Interviewer: The target is a DUF35 domain-containing protein from Actinomycetes, with this sequence: MSEATEPLPGSAKPLPDVDDPLTAPFWAAARESRLVLPRCTHCSYLQWPPEPVCPECRHTGRAWHEFPARGRLWSFAVYHRALDPAFAADVPYAVGLIELDAGRKMYGTMVGDPDALRVGRRVRAVFDPVNEDVTFVRWEVDDPEPAT
The starting binder is an antibody Fv, with VH and VL: VH: QVQLLESGGKLVKPGGSLRLSCAASGFTFSNKSMIWIRQAPGKGLEWISYINGGGGNTIYADSLMGRFTISRDNAKNSLYLQMNSLRTEDTAVYYCARESVFMILPPLFFIYLRHWGQGTLVTVSS VL: DIVMTQSPLSLPVTPGEPASISCRSSQSLPFLFLDNRNEWYLQKPGQSPQLLIYLQQYTASGVPDRFSGSGSGTDFTLKISRVEAEDAGVYYCMQYLQGPYTFGGGTKVEIK

Structure prediction before any mutation:
Amino acid sequence: MSEATEPLPGSAKPLPDVDDPLTAPFWAAARESRLVLPRCTHCSYLQWPPEPVCPECRHTGRAWHEFPARGRLWSFAVYHRALDPAFAADVPYAVGLIELDAGRKMYGTMVGDPDALRVGRRVRAVFDPVNEDVTFVRWEVDDPEPAT
Amino acid sequence: QVQLLESGGKLVKPGGSLRLSCAASGFTFSNKSMIWIRQAPGKGLEWISYINGGGGNTIYADSLMGRFTISRDNAKNSLYLQMNSLRTEDTAVYYCARESVFMILPPLFFIYLRHWGQGTLVTVSS
Amino acid sequence: DIVMTQSPLSLPVTPGEPASISCRSSQSLPFLFLDNRNEWYLQKPGQSPQLLIYLQQYTASGVPDRFSGSGSGTDFTLKISRVEAEDAGVYYCMQYLQGPYTFGGGTKVEIK
């Protein structure tokens, strides 16, 4: 029986490398409370997360554009077990697929009670500065509270 | 710009001790996990130790057999490796590296080592 | 520990020709949403290692587009479409699925 090796350290949550050229414009804009995402210069496919080659047309050019940070919840999943051990203490958490008002979809972490999430609800970005370098783009429900 | 500079490598007799330092600049040091990697002459790369940004979580390669201690001083932007009970097989160039993270969502991230120091040579010899 | 096995150990190449380096892990590196937990590094003579390929097949900043990575599961490949003299050095694959991170034994690319 082989002796188990110690797993990757999962107790500390990682912070992104905000100067990675593939993602730097997204993180820079997030610090300014703006949602900026890349499109393929050939076919306009939204490339979030960025890809080395456009999955739709295989062109390599991309350009960064600001989008209204609003949309609706197209779908979501609530995770009762973490996808990565670093987030095991945060369950249950929800990941939404956001249909932006511009008509494209992106994934995002949902804030608030997962039990309040329903497909079709309006959502908006919440810009969450966690330190001077990093601001997360998260999403919250943004329609009137249902009548009780 | 990110810079990492190791120091403290020198000739040491077997059984001796040595502390290596890595001076960091160009980023918020306390936010980043740090790694020591070594390379024996003519050999490949060996990951040997890890410390998280806060310093509370450390991991060591089994090959060290408890002889090395990684530490950091976030006020001085410095990473350390205390090496005790040195052996001839510890002869290597020692690199510090900053762990970098590509993140899509906070639960989904990927790790890579873009920033390495220039290395410092430790020679363990009678 | 996950063992990373590279082949060939030495690869002499004529400038302008393609090169291919293989890496095999002792256990599967699962495809976890855009990532196979495998990376590639180049150590040029007298220099520190530099990142070439991360996150499946992304080239790092400043790495020419003639480099590409592929593979999943246990089998990974680095390709250089047209080798240049500056590509000489030792290429390492690495896994970071679990600690300790482990490197392959290296492939020395020599320019003839």
Where does it sit?

Designer: Mostly on an N-terminal target loop, Pro9 to Asp20, a second loop around Pro49 to Pro52, and strand residues such as Tyr93, Val95 and Tyr107. The long CDR-H3 of VH makes most of the contacts, and VL adds a few from its first two CDRs. Numbering is sequential along each chain. Everything said here about structure or binding comes from computational prediction, not from measurement.

Interviewer: The first mutant is VH Tyr112 to Asn, in CDR-H3. Tyr112 hydrogen-bonds to target Asp20. Could you give me your best estimate of whether this mutation strengthens, weakens or preserves binding?

Designer: Weakens, by this computed estimate, so the starting design stays the current lead. Asn112 is no longer placed with confidence. It is polar too, but shorter than tyrosine, so it may not reach Asp20.

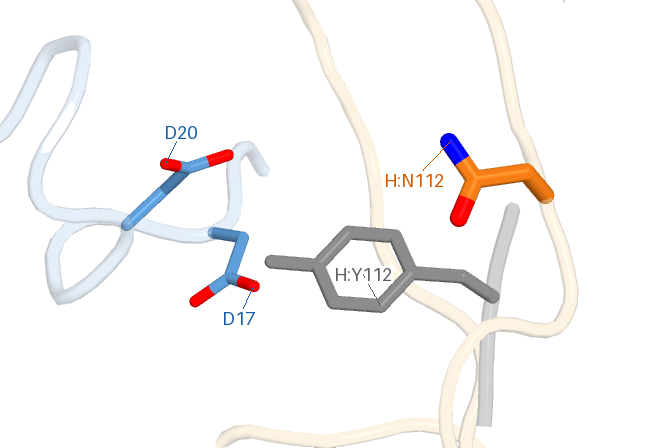
VH Tyr112 to Asn, with the old side chain in gray, the new one in orange and target Asp17 and Asp20 in blue. Dashes in these pictures mark polar contacts in a single prediction; only those that persist from model to model count as bonds in the text.

Interviewer: Next is VH Met103 to Leu, also in CDR-H3. Met103 lies against target Pro14, Leu15, Pro16 and Phe136. What's the likely effect?

Designer: Likely a loss in predicted binding; the lead is unchanged. Leu103 keeps Pro16 and Phe136 but gives up Pro14 and Leu15. Both side chains are greasy, so the shorter reach of leucine is the probable reason.

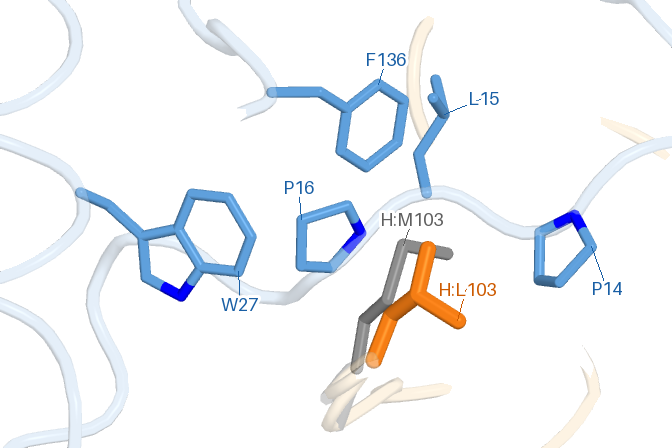
VH Met103 to Leu, beside target Pro14, Leu15, Pro16, Trp27 and Phe136.

Interviewer: Now a double mutant in CDR-H3: VH Leu105 to Phe and VH Leu108 to Phe. Leu105 packs against target Val95, Tyr107 and Gly108, while Leu108 only grazes Leu83. Does the pair strengthen or weaken the complex?

Designer: The prediction is that it strengthens it, and this mutant becomes the current lead. Phe105 keeps the same three neighbors, and Phe108 now packs on Tyr79 and Leu83. Elsewhere in VH, Ile104 reaches Trp48, the backbone of Pro106 hydrogen-bonds to Thr109, and Arg114 forms a salt bridge with Asp20, though Met103 loses Leu15. Larger aromatic side chains probably cover this greasy patch better, but the two mutations can't be credited separately.

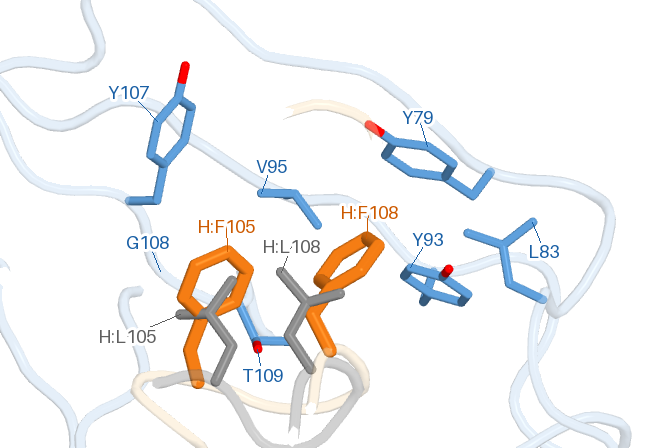
VH Leu105 to Phe and Leu108 to Phe, near target Tyr79, Leu83, Tyr93, Val95, Tyr107, Gly108 and Thr109.

Interviewer: On that lead, take VH Tyr112 to His. The tyrosine still hydrogen-bonds to target Asp20. Would you estimate that His strengthens, weakens or preserves binding?

Designer: Weakens, by this modelled estimate, and the lead stands. His112 has no steady contact with the target, and VL Tyr54 loses its own hydrogen bond to Asp20. Histidine keeps an aromatic ring but is smaller than tyrosine, so, like asparagine, it may fall short.

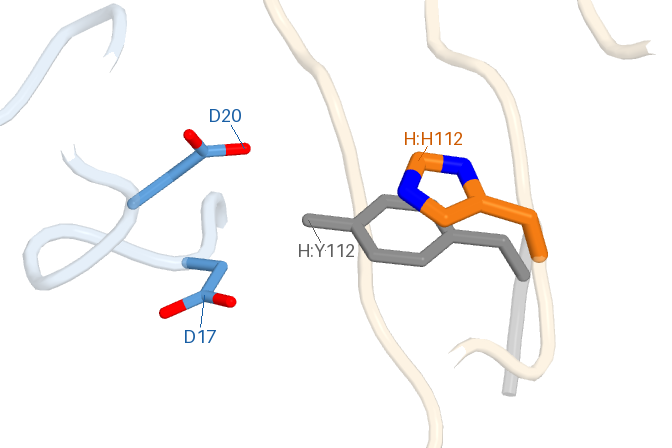
VH Tyr112 to His, near target Asp17 and Asp20.

Interviewer: The next mutant pairs VH Lys32 to Trp, in CDR-H1, with VL Tyr58 to Ile, in CDR-L2. Lys32 skims target Pro16 and Asp17. Tyr58 packs on Leu22 and Pro52, and its side chain hydrogen-bonds to the backbone of Pro50. What's the likely effect?

Designer: Likely a loss in binding, as predicted, so the lead holds. Trp32 does pack on Asp17, and Ile58 still covers Leu22 and Pro52, but the hydrogen bond to Pro50 is gone. Isoleucine has no polar group to make it. Trading lysine's positive charge beside Asp17 may also cost something, and the pair can't be untangled.

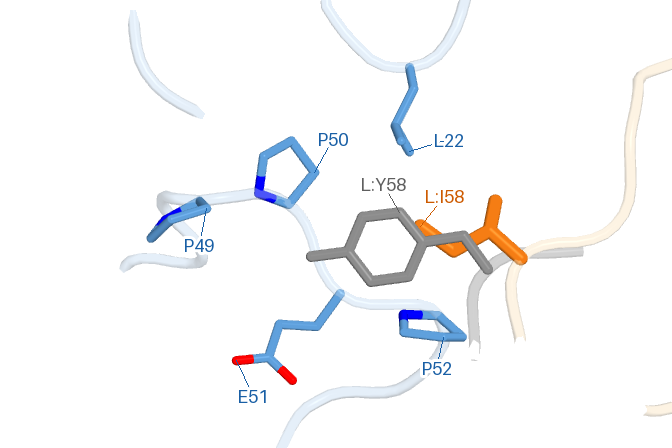
VL Tyr58 to Ile, near target Leu22, Pro49, Pro50, Glu51 and Pro52.

Interviewer: Then VH Phe108 to Asp, at one of the lead's new phenylalanines, which rests on target Tyr79 and Leu83. Does it strengthen or weaken the complex?

Designer: Neither, according to the prediction; it comes out about level and the lead is kept. Asp108 holds no steady contact, as expected of a small charged group facing a greasy patch. VL Gln98 now packs on Leu83, which may make up part of the loss, but the contacts don't fully explain the tie.

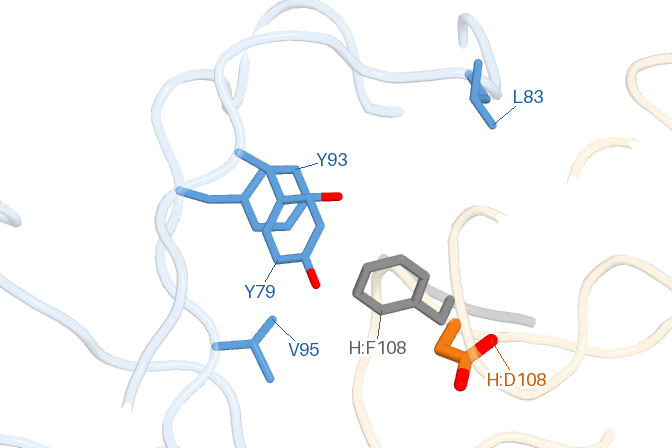
VH Phe108 to Asp, near target Tyr79, Leu83, Tyr93 and Val95.

Interviewer: Moving to CDR-H2, there is a double mutant: VH Asn52 to Asp and VH Gly54 to Asp. Asn52 just brushes target Ala12, and Gly54 has no steady contact. What is your best estimate for binding?

Designer: Preserves it, by this predicted estimate, with no change of lead. Asp52 only brushes Ser11, and Asp54 still touches nothing steadily. VL Gln57 picks up packing on Pro52. Neither VH position does much in this lead, so there is probably little to lose.

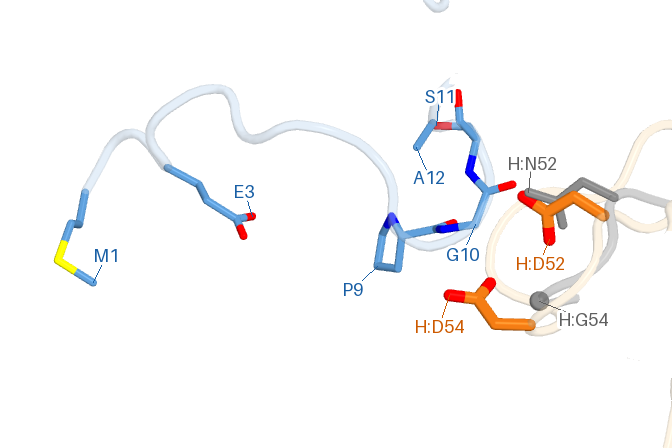
VH Asn52 to Asp and Gly54 to Asp, near target Met1, Glu3, Pro9, Gly10, Ser11 and Ala12.

Interviewer: Back in CDR-H3, VH Phe109 to Leu comes together with VH Tyr112 to Arg. Phe109 packs on target Pro14, Asp84 and Phe87; Tyr112 has its hydrogen bond to Asp20. What's the likely effect?

Designer: Likely a large loss in predicted binding, and the lead remains. Neither new residue is placed with confidence. Leucine is smaller than phenylalanine and lacks its ring, while arginine's charge should suit Asp20 yet brings no rescue. How the damage divides between them is unknown.

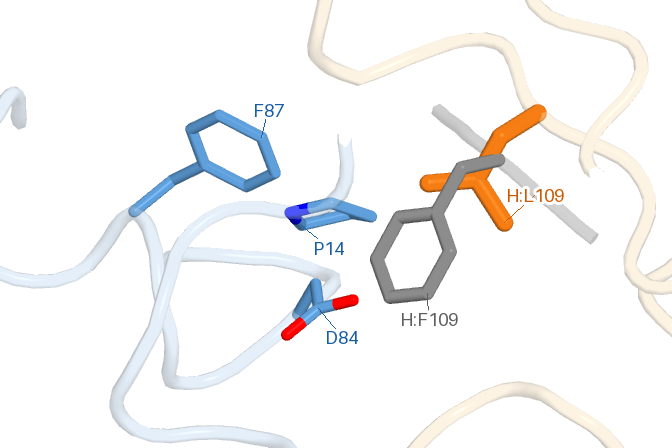
VH Phe109 to Leu, near target Pro14, Asp84 and Phe87.

Interviewer: What about VH Pro106 to Glu? Pro106 packs on target Phe87 and Phe136, and its backbone hydrogen-bonds to Thr109. Does the mutation strengthen or weaken the complex?

Designer: It is predicted to do neither, so the lead is unaltered. Glu106 keeps all of those contacts and adds a salt bridge with Arg138, a sensible pairing of opposite charges. The contacts don't show why that extra bridge brings no gain.

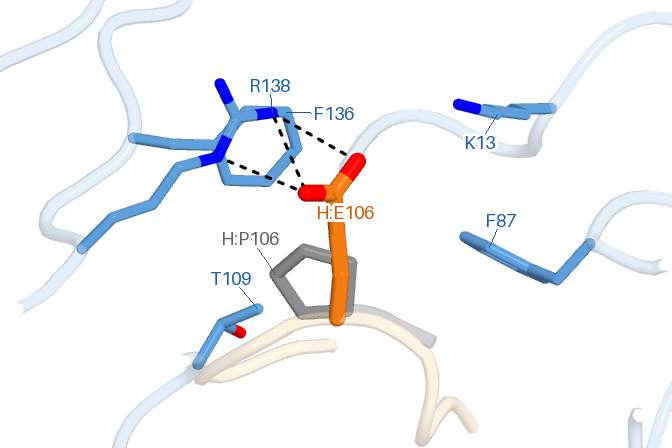
VH Pro106 to Glu, near target Lys13, Phe87, Thr109, Phe136 and Arg138.

Interviewer: Position 108 again, this time VH Phe108 to Ser, giving up the same packing on target Tyr79 and Leu83. Strengthens, weakens or preserves?

Designer: Weakens, by this computed estimate, and the lead stays put. Ser108 makes no steady contact, probably because it is too small and polar to cover the patch. Unlike the aspartate mutant, this one shows no new packing from VL Gln98.

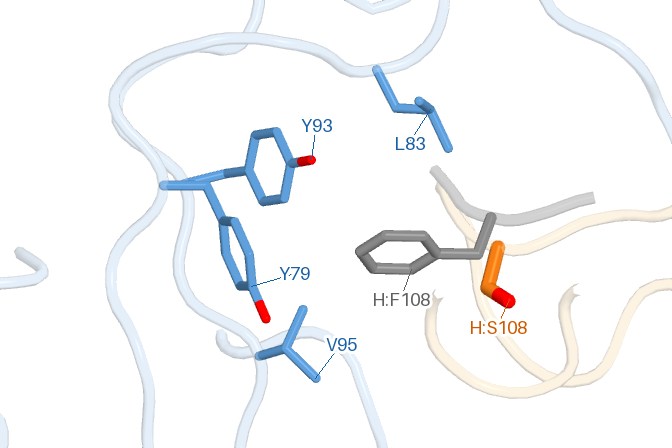
VH Phe108 to Ser, near target Tyr79, Leu83, Tyr93 and Val95.

Interviewer: Next, VH Phe109 to His on its own, where the phenylalanine packs on target Pro14, Asp84 and Phe87. What's the likely effect?

Designer: Likely a loss in binding, as modelled; the lead is retained. His109 still packs on Pro14 and Asp84 and gains a hydrogen bond to Asp84, but it leaves Phe87. The smaller, more polar ring is probably a poorer partner for that greasy side chain.

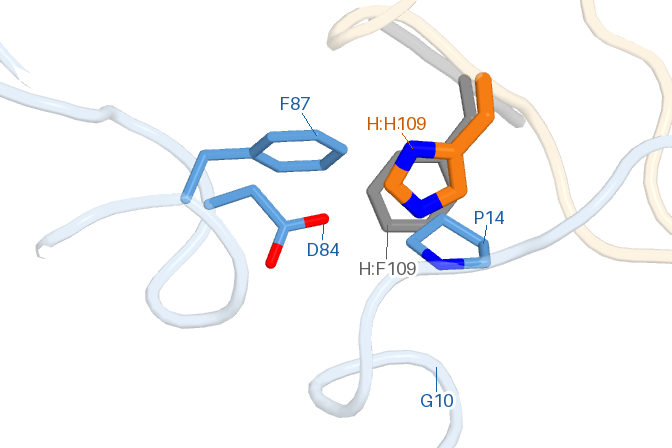
VH Phe109 to His, near target Gly10, Pro14, Asp84 and Phe87.

Interviewer: And VH Phe109 to Arg, made along with VH Arg114 to Gln? Phe109 has the packing just described, and Arg114 forms a salt bridge with target Asp20. Does this strengthen or weaken the complex?

Designer: The prediction is that it weakens it badly, so the lead survives. Arg109 packs on Pro14 and forms a salt bridge with Asp84, but Phe87 is lost again. Gln114, which is uncharged, has no steady contact. The whole pose shifts: VH Lys32 and Met103 gain packing on Asp17 and Leu15, while VL Tyr54 loses its hydrogen bond to Asp20. The blame can't be split between the two mutations.

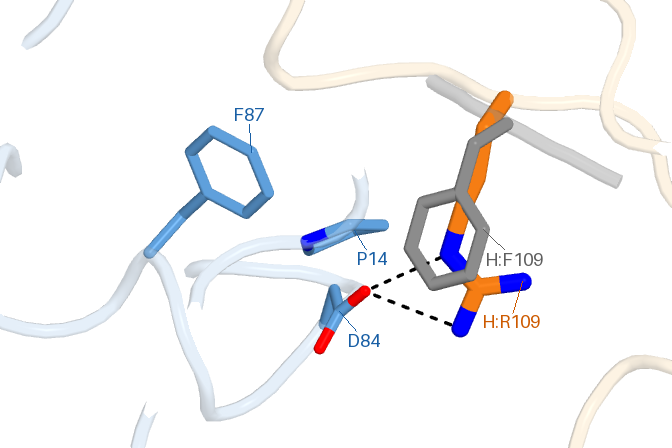
VH Phe109 to Arg, near target Pro14, Asp84 and Phe87.

Interviewer: Return to CDR-H2 for VH Gly54 to Asn, at a glycine with no steady target contact. Your best estimate?

Designer: Strengthens, by this predicted estimate, and this mutant becomes the current lead. Asn54 packs on Gly10, Ser11 and Ala12, with backbone-to-backbone hydrogen bonds to Leu8 and Ser11. Nearby in VH, the Ser30 backbone bonds to that of Ser11, Asn31 packs on Leu15, and the Lys32 side chain hydrogen-bonds to the Leu15 backbone. Asparagine probably helps by offering a polar, uncharged side chain where glycine has none. Aspartate showed no such contacts here, though it came with a second mutation.

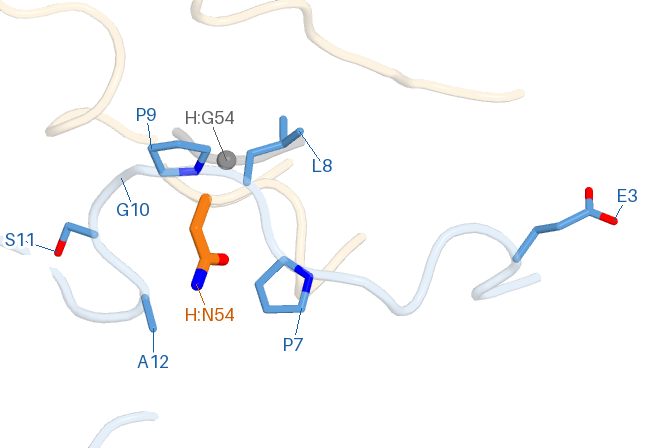
VH Gly54 to Asn, near target Glu3, Pro7, Leu8, Pro9, Gly10, Ser11 and Ala12.

Interviewer: On this newer lead, consider VH Pro106 to Ile. Pro106 packs on target Phe87 and Phe136, with its backbone hydrogen bond to Thr109. What's the likely effect?

Designer: Likely a loss in predicted binding, leaving the lead as it was. Ile106 keeps every one of those contacts, so they don't explain the result. What goes is nearby: VH Phe105 leaves Gly108 and VL Phe31 leaves Leu83. The bulkier, branched side chain may disturb its neighbors.

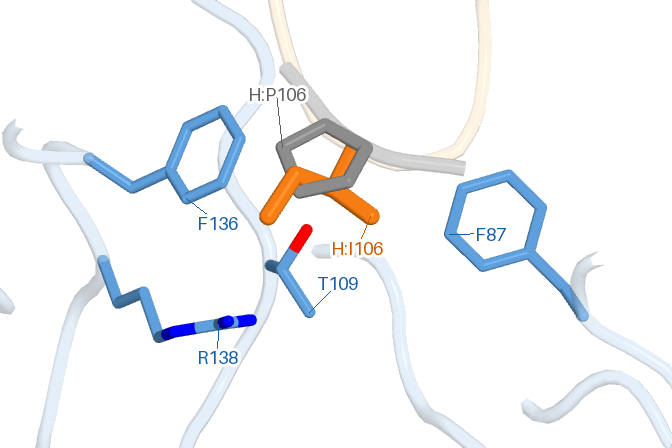
VH Pro106 to Ile, near target Phe87, Thr109, Phe136 and Arg138.

Interviewer: So which design finishes best?

Designer: The one carrying VH Leu105 to Phe, Leu108 to Phe and Gly54 to Asn. It is predicted to be far better than the start, with a confidently modelled interface. Its sequence, VH and VL: VH: QVQLLESGGKLVKPGGSLRLSCAASGFTFSNKSMIWIRQAPGKGLEWISYINGNGGNTIYADSLMGRFTISRDNAKNSLYLQMNSLRTEDTAVYYCARESVFMIFPPFFFIYLRHWGQGTLVTVSS VL: DIVMTQSPLSLPVTPGEPASISCRSSQSLPFLFLDNRNEWYLQKPGQSPQLLIYLQQYTASGVPDRFSGSGSGTDFTLKISRVEAEDAGVYYCMQYLQGPYTFGGGTKVEIK

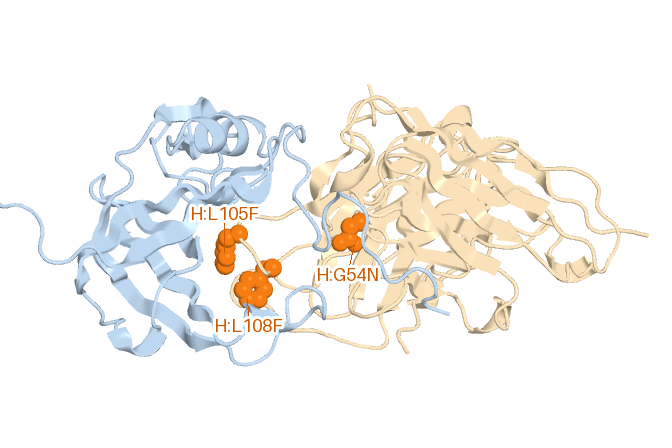
The whole final complex, with the target in pale blue, the binder in pale orange and the side chains that differ from the start as orange spheres.

Interviewer: What does this target want from a binder?

Designer: The predictions favor a greasy, largely aromatic CDR-H3 with polar anchors around it. At VH 109 they favor phenylalanine, against target Pro14 and Phe87; histidine loses ground, and leucine and arginine do badly in double mutants. Phenylalanine at 105 and 108 suits the Tyr79, Leu83 and Val95 patch, though that gain belongs to the pair. At 108 serine costs binding, while aspartate unexpectedly holds level. Methionine at 103 is favored over the shorter leucine. Position 106 tolerates proline or glutamate but not isoleucine.

The target's acids want matching partners. VH Tyr112 serves Asp20 better than asparagine or histidine, and arginine fails there alongside another mutation. VH Arg98 and Arg114 form salt bridges with Asp17 and Asp20; Arg98 is never varied, and Arg114 only in a pair. In CDR-H2, asparagine at 54 is favored against the loop from Leu8 to Ala12. On VL, keeping Tyr58 seems prudent, though its replacement is tested only in combination. What to avoid, on these predictions, is shrinking the side chains at 103, 109 and 112, or trading the packing on Phe87 for a polar contact with Asp84.